The starting design was an antibody Fv set against a serine aminopeptidase S33 domain-containing protein from Bacillaceae, with its loops gathered around the target's N-terminal segment.

Target sequence: MHIRPAKELFLKGNDKGILLLHSYTSHTRDMKKLAEYLNKQIDCTCYVPLFNGHGEQSESLLTTTIHDWWKDVQEAYDFLQTQGVKKISVIGLSVGGIFTLKLAQEKPIDRLIVMSVPKDRTP

Starting design: VH: QVQLQETGGGLVQPGGSMKISCVTSGFTLSNYYASWVRQSPGKGLEWVAEIYSPRRGGTTYYAPSVKGRFTVSRDDSQNMVYLQMNNLRAEDTGIYYCAQDERYYNGLEYWGQGTTVTVSS VL: DIVLTQTPLTLPVSPGQRATISCRASQSISDEFNDYLNWYQQKPGQPPKLLVHAAKYLASGVPARFSGSGSGTDFTLTIHPVEPEDFATYYCQQMYSTPITFGGGTKLEIK

Predicted starting complex, target first:
Amino acid sequence: MHIRPAKELFLKGNDKGILLLHSYTSHTRDMKKLAEYLNKQIDCTCYVPLFNGHGEQSESLLTTTIHDWWKDVQEAYDFLQTQGVKKISVIGLSVGGIFTLKLAQEKPIDRLIVMSVPKDRTP
Amino acid sequence: QVQLQETGGGLVQPGGSMKISCVTSGFTLSNYYASWVRQSPGKGLEWVAEIYSPRRGGTTYYAPSVKGRFTVSRDDSQNMVYLQMNNLRAEDTGIYYCAQDERYYNGLEYWGQGTTVTVSS
Amino acid sequence: DIVLTQTPLTLPVSPGQRATISCRASQSISDEFNDYLNWYQQKPGQPPKLLVHAAKYLASGVPARFSGSGSGTDFTLTIHPVEPEDFATYYCQQMYSTPITFGGGTKLEIK
């Protein structure tokens, strides 16, 4: 028996899409809760992708992980477009916020919210 | 429009081999996993095999009933998924579906129409 | 391997009534945030159609008379009210682990 990778969250709703981007080092719980709230309250279509390298502990992959995460963001946007949404808004947390700003330079985005989280480990 | 279409089924003798194909369109196959699921009158739905996307290592998994005899593969440049079936048995008879499978959607949303494989003397 | 047991095997109902179909897993198929249980409808000559994913979320285009519930090992699909087009076979499926497994099916029949 092999446990499959943890599932992302996709919630079908109306034709307004919301892409919710988490940070690799933080849990996706708050993004999934927010997606469920938005889907329930305003019937939007929500997607919470899980970035490549989930649960992986390889110190040699930091730069590669960032490039893989950017590809995951692009693919997540494209996936959401295939779901019949007319407008896509993006909510990004921490590094997900950086990707939100980068995505806005390349793709149509209706609204964006960028959130930074204070780090509890300061050099 | 997402489409999957299975081809290559037919009649084969026990112990024989057959390769069936899944032609895909309307999505970028390399971003997705793929599954083969079969159905026979006596057994209902049975998952057969899964292949991960290249970004997830292209890893393959098999049902115990077919492991060692079946091989799933993909050619993303041709939008194709394959199932090579060796040492076929009567219990392998059924309709074989390919389905779009993914880590970001819990469930098999898009299926082909199926191709029938009959293993009989 | 995770065994899914569906009950009942056959469910006669009249249009307008409530239909309830159970799926029990031999071990938990849930983690902290996800329930890895899906429901499919199948009519003769057609591939299965996804109705519910992650135990409770309706797939695209599925009418609100369908609902799913449950977590861990016990899951339920409810149809209320049953419409004439709902007479079909229903399968549960887990995607928590390989081998991916299906329930044996429940045939919803007109009474």

The prefixes H: and L: mark the antibody's heavy and light chains, and unprefixed residues belong to the target. Numbering is sequential along each chain. CDR-L3 lay along M1 to R4, pairing backbone with backbone, while H:E50 and H:D101 formed salt bridges with R4. CDR-H3 reached E8, Y47 and F79, and H:R55 of CDR-H2 met the acidic D68, D72 and E75. All structures and outcomes here were computed by a model, and none was measured in an assay. Each mutant was made from, and compared with, the best design so far, called the current lead.

Mutant 1 was H:R103→Y, in CDR-H3. The arginine had held E8 through both a salt bridge and a backbone hydrogen bond. In terms of predicted binding, the mutation was a step backward from the starting design. The model could not place the mutant reliably, so its contacts were unknown. Tyrosine cannot pair charges with a glutamate, which may explain the loss.

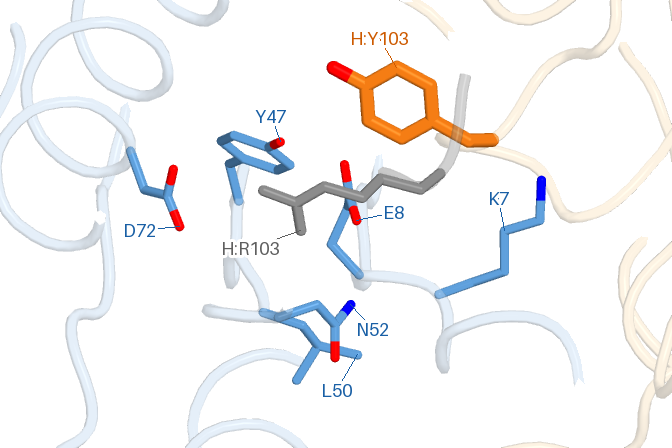
H:R103→Y near K7, E8 and Y47, with the old side chain in gray, the new one in orange and target residues in blue. Each close-up shows one of several predicted models, with close polar atoms joined by dashes; the text follows the consensus of the predictions, so the two can differ.

Mutant 2 combined H:N31→R + H:G107→A + L:S97→A. The CDR-H1 asparagine had rested against E75, the CDR-H3 glycine had no lasting contact, and the CDR-L3 serine touched M1. Per the model, binding moved upward, and this mutant became the current lead. H:R31 formed a salt bridge with D78, L:A97 stayed against M1, and H:A107 remained off the target. Nearby, H:Y105 gained contacts with F79 and Q83. A long, positive side chain suits this acidic helix, but no mutation was tested alone to earn the credit.

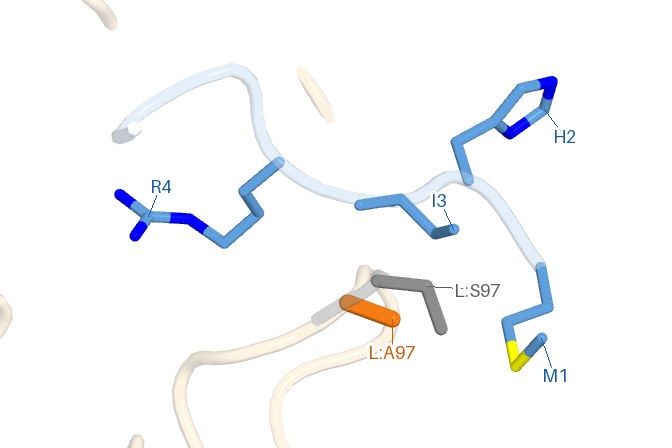
L:S97→A beside target residues M1 to R4.

Mutant 3 was L:Y36→W + L:Y96→S + L:I100→R. L:Y36 of CDR-L1 had only grazed K7. In CDR-L3, L:Y96 lay against I3 and bonded to the R4 backbone, and L:I100 leaned on R4. The set was predicted to be strongly unfavorable for binding. The tryptophan reached A6, but the serine kept only faint contacts. L:R100 hydrogen-bonded to H2 while bringing its positive charge close to R4. Lost packing and charge repulsion probably combined to loosen the grip on the N-terminus.

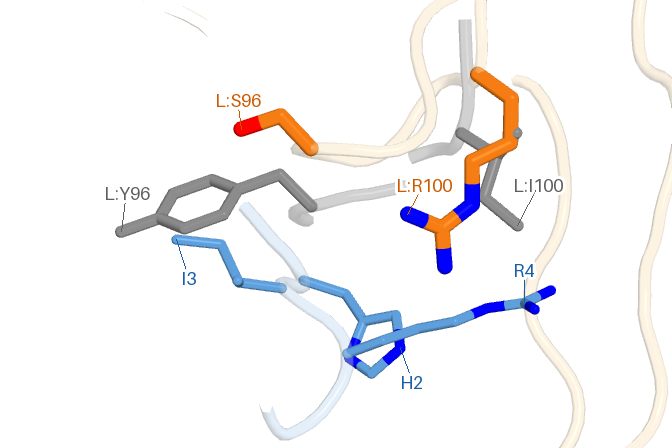
L:Y96→S + L:I100→R beside target residues H2, I3 and R4.

Mutant 4 carried L:D31→N + L:M95→I + L:Y96→F. The CDR-L1 aspartate had no stable partner, the methionine made a backbone hydrogen bond to R4, and the tyrosine engaged I3 and R4. In terms of modelled binding, this was a large step backward from the current lead. Yet L:I95 and L:F96 preserved those interactions, and L:N31 brushed R29. The heavy chain lost some contacts, including the H:R31 salt bridge with D78, but the local contacts did not explain so large a drop.

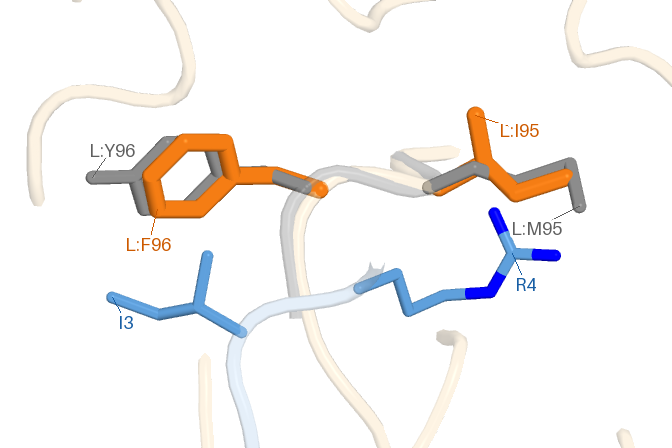
L:M95→I + L:Y96→F near I3 and R4, with the old binder laid onto the new pose.

Mutant 5 was L:F33→L + L:M95→A + L:T98→D. In the current lead, the CDR-L1 phenylalanine nestled among L9, R29, K32, K33 and E36, while L:M95 and L:T98 made backbone hydrogen bonds with R4 and H2, respectively. Per the model, binding fell steeply. No trustworthy pose emerged. Disturbing both light-chain loops at once may have been too much, though the blame could not be apportioned.

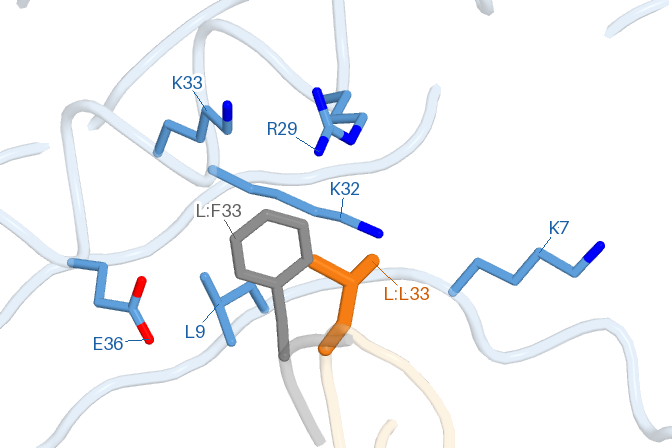
L:F33→L near L9, R29, K32, K33 and E36, with the mutant laid onto the earlier design's pose.

Mutant 6 joined H:Y104→P + H:N106→D + L:Y57→Q. In CDR-H3, the tyrosine had lain against Y47 and F79, and the asparagine had skimmed R4 and A6. L:Y57 of CDR-L2 touched L11 and K12. The combination was predicted to be favorable for binding and became the current lead. Proline kept the contacts with both aromatic rings, H:D106 formed salt bridges with R4 and K7, and L:Q57 hydrogen-bonded to the backbone of F10 and K12. H:R31 also added a salt bridge with E75. An acid between basic residues and an amide beside accessible backbone were both plausible contributors.

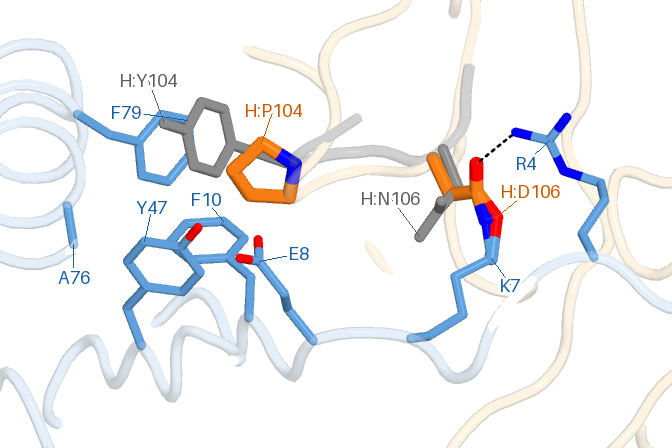
H:Y104→P + H:N106→D among R4, K7, Y47 and F79.

Mutant 7 was H:E50→D + L:P99→A + L:I100→Q. The CDR-H2 glutamate had paired with R4 and the isoleucine had pressed against it, whereas the CDR-L3 proline had no steady contact. In terms of predicted binding, the mutant fell short of the current lead. H:D50 kept the salt bridge and L:A99 still had no partner, but L:Q100 hardly reached R4. Poorer packing around that arginine, or a looser loop without proline, may have been responsible.

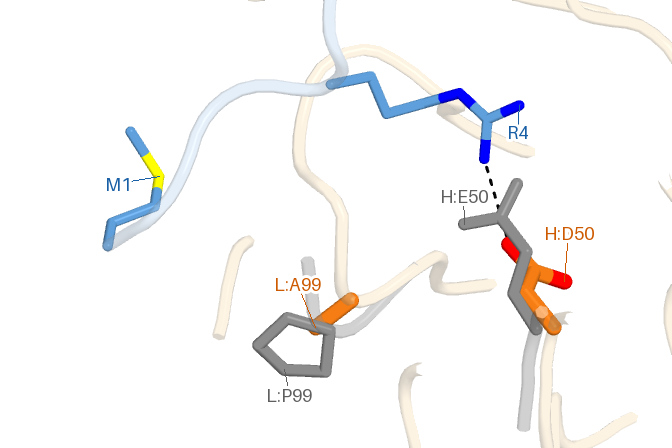
H:E50→D + L:P99→A with M1 and R4.

Mutant 8 tested L:F33→L alone, replacing the ring that sat between L9 and the helix bearing R29, K32, K33 and E36. Per the model, binding moved downward. Of those partners, leucine retained only K32. Although leucine is also hydrophobic, the site apparently needed a broader, flatter group to span the strand and the long side chains of the helix.

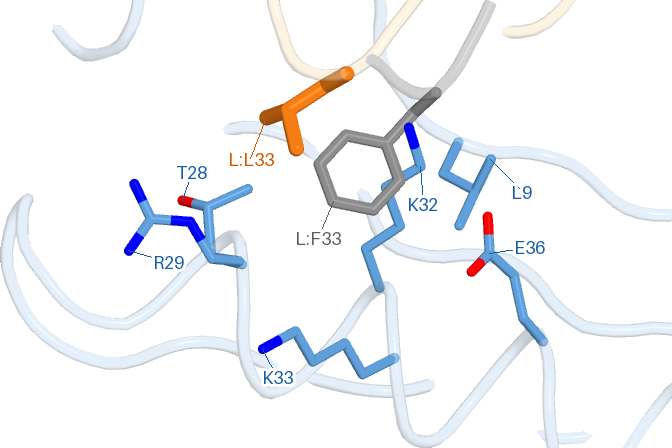
L:F33→L amid L9, R29, K32, K33 and E36.

Mutant 9 was H:Y105→I, in CDR-H3, where the tyrosine had contacted F10 and F79 and hydrogen-bonded to Q83. The mutation was predicted to be favorable for binding, and it was carried into the current lead. Isoleucine gave up Q83 but stayed against both phenylalanines. H:P104 and L:N34 gained hydrogen bonds involving backbone at K7, while H:D106 lost its salt bridge to that lysine. The compact, branched side chain probably fitted the hydrophobic patch better, enough to outweigh the lost polar contacts.

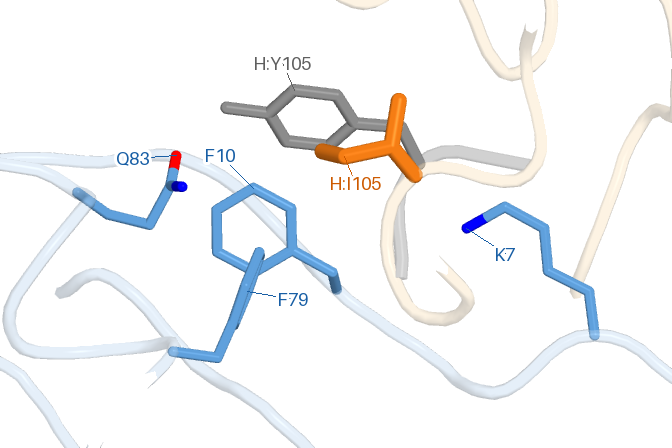
H:Y105→I near F10, F79 and Q83.

Mutant 10 was H:R56→D + L:F33→L + L:Y36→L. The CDR-H2 arginine had touched N52 and bonded to the backbone of target L50, L:F33 occupied its site by the helix, and L:Y36 now bonded to the K7 backbone. In terms of computed binding, this was a step back from the current lead. H:D56 lost hold of the target, L:L33 touched just T28 and K32, and L:L36 met K7 without a hydrogen bond. Each replacement shed interactions, and the losses likely added up.

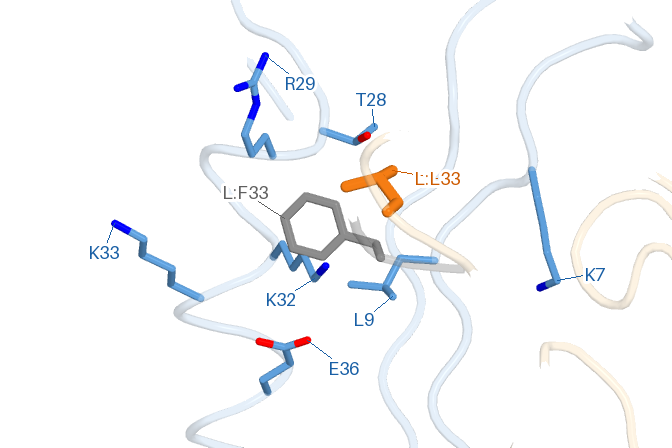
L:F33→L with L9, T28, R29, K32, K33 and E36.

Mutant 11 comprised L:E32→R + L:N34→L + L:Q57→E. In CDR-L1, the glutamate had formed a salt bridge with R29 and the asparagine had bonded to the K7 backbone. The glutamine bonded to the backbone of F10 and K12. Per the model, binding dropped sharply, and the complex could not be placed with confidence. Chemistry suggested some causes: arginine would repel R29, and neither leucine nor charged glutamate can donate a side-chain hydrogen bond as an amide does.

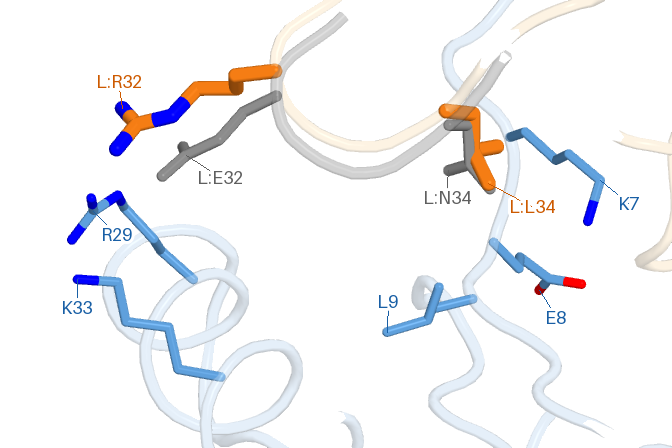
L:E32→R + L:N34→L near K7 and R29, with the mutant laid onto the earlier design's pose.

Mutant 12 was H:R31→N + H:P104→Y + L:Y36→A, which restored the starting residues at the heavy-chain positions. The arginine had paired with E75 and D78, the proline had engaged K7, Y47 and F79, and the tyrosine had held K7. The set was predicted to be markedly unfavorable for binding. H:N31 scarcely met E75, and L:A36 made no lasting contact. H:Y104 touched E8, Y47 and F79 but lacked the backbone bond to K7. Weaker holds on both the acidic helix and K7 were the likely cause.

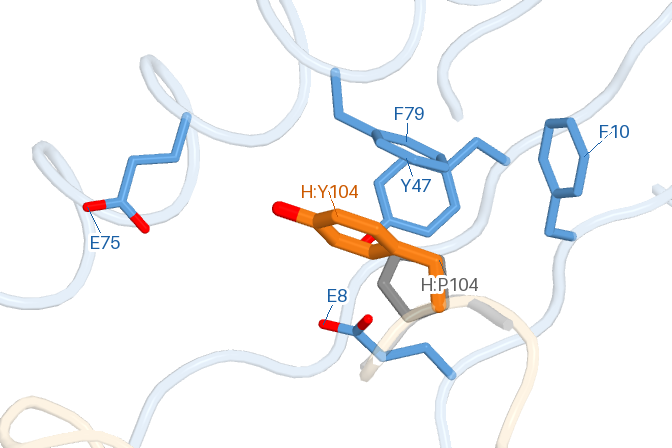
H:P104→Y beside E8, Y47 and F79.

Mutant 13 was H:Y52→E + L:M95→I + L:I100→S. The CDR-H2 tyrosine had rested on P5, and both light-chain residues had contacted R4. In terms of predicted binding, the mutant was a step down from the current lead. H:E52 and L:S100 had no steady partners, and L:I95 only brushed R4. Smaller polar groups presumably could not replace the nonpolar surfaces against R4 and P5.

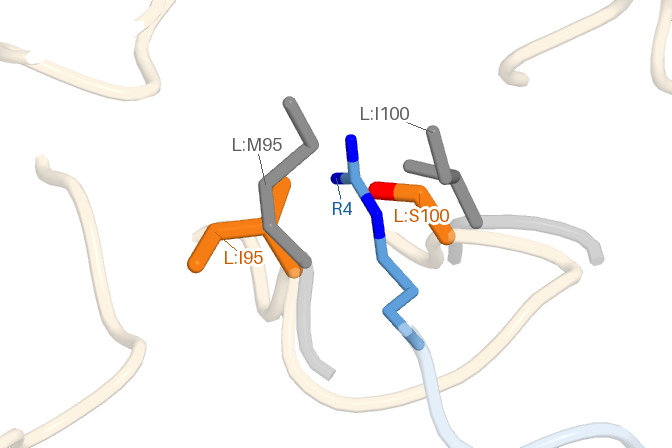
L:M95→I + L:I100→S next to R4.

Mutant 14 was L:F33→R, again exchanging the ring between L9 and the neighboring helix. Per the model, binding declined. Arginine touched K32 and formed a salt bridge with E36, but lost L9, R29 and K33. As with leucine, the contact area shrank. The new charge pair apparently could not compensate, perhaps because the surrounding helix was largely basic.

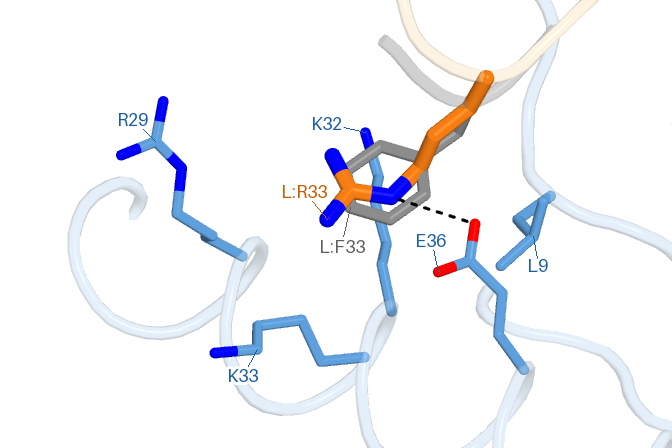
L:F33→R among L9, R29, K32, K33 and E36.

Mutant 15 combined H:Y52→P + H:P104→L + H:I105→L. These residues had covered P5, the Y47 and F79 rings, and the F10 and F79 rings, respectively. The combination was predicted to be highly unfavorable for binding. H:P52 lost P5. H:L104 kept the proline's contacts and added F10, but H:L105 left the aromatic patch and merely grazed K7. The larger residue at H:104 may have displaced its neighbor, although the loss at P5 could also have mattered.

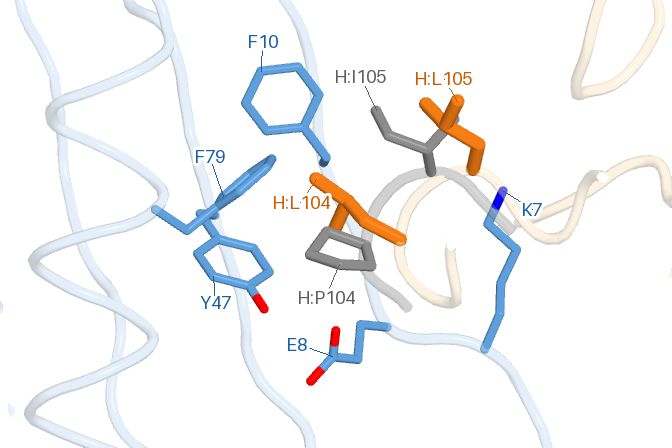
H:P104→L + H:I105→L near K7, F10, Y47 and F79.

Mutant 16 was H:Y52→R + L:Q57→N + L:A97→S. The tyrosine had lain on P5, the glutamine had bonded to the backbone of F10 and K12, and the alanine had touched M1. In terms of modelled binding, this was a major retreat from the current lead. H:R52 still met P5 but put a positive charge near R4, L:N57 lost the hydrogen bonds, and L:S97 kept M1. Repulsion and an amide too short to reach were the most plausible causes.

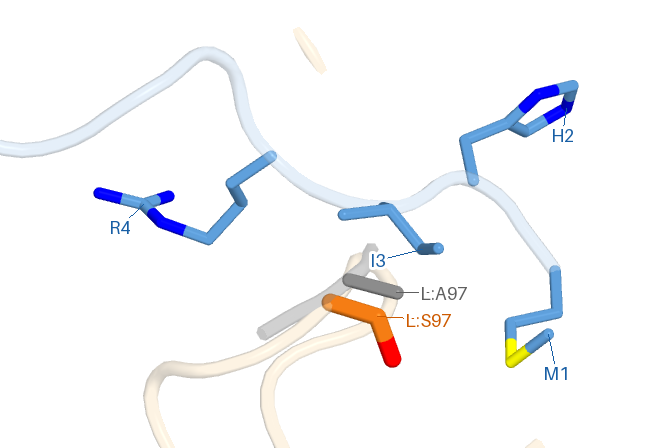
L:A97→S alongside target residues M1 to R4.

The best design overall was mutant 9, which carried H:N31→R + H:Y104→P + H:Y105→I + H:N106→D + H:G107→A + L:Y57→Q + L:S97→A. Its interface was modelled with confidence, and it was predicted to bind far better than the starting design.

Final design: VH: QVQLQETGGGLVQPGGSMKISCVTSGFTLSRYYASWVRQSPGKGLEWVAEIYSPRRGGTTYYAPSVKGRFTVSRDDSQNMVYLQMNNLRAEDTGIYYCAQDERPIDALEYWGQGTTVTVSS VL: DIVLTQTPLTLPVSPGQRATISCRASQSISDEFNDYLNWYQQKPGQPPKLLVHAAKQLASGVPARFSGSGSGTDFTLTIHPVEPEDFATYYCQQMYATPITFGGGTKLEIK

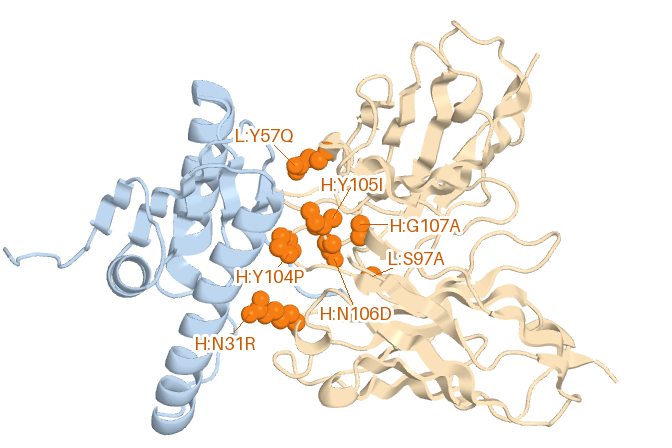
The whole final complex, with the target in pale blue, the binder in pale orange and side chains that differ from the start as orange spheres.

For this target, the predictions favored a binder that followed the N-terminal backbone with CDR-L3 and surrounded R4 with acids at H:50, H:101 and H:106. Nonpolar surfaces at L:96, L:100 and H:52 covered I3, R4 and P5. Single mutations gave the clearest preferences: arginine at H:103 facing E8, phenylalanine at L:33 between L9 and the helix, and isoleucine at H:105 against F10 and F79. With less certainty, because they changed in groups, the predictions also favored proline at H:104, arginine at H:31 facing E75 and D78, and glutamate at L:32 facing R29. The same held for side chains able to hydrogen-bond to target backbone at L:34, L:36, L:57 and H:56. They argued against placing positive charge beside R4 or R29, shortening the side chains that reached the backbone, and trading broad packing for a lone salt bridge.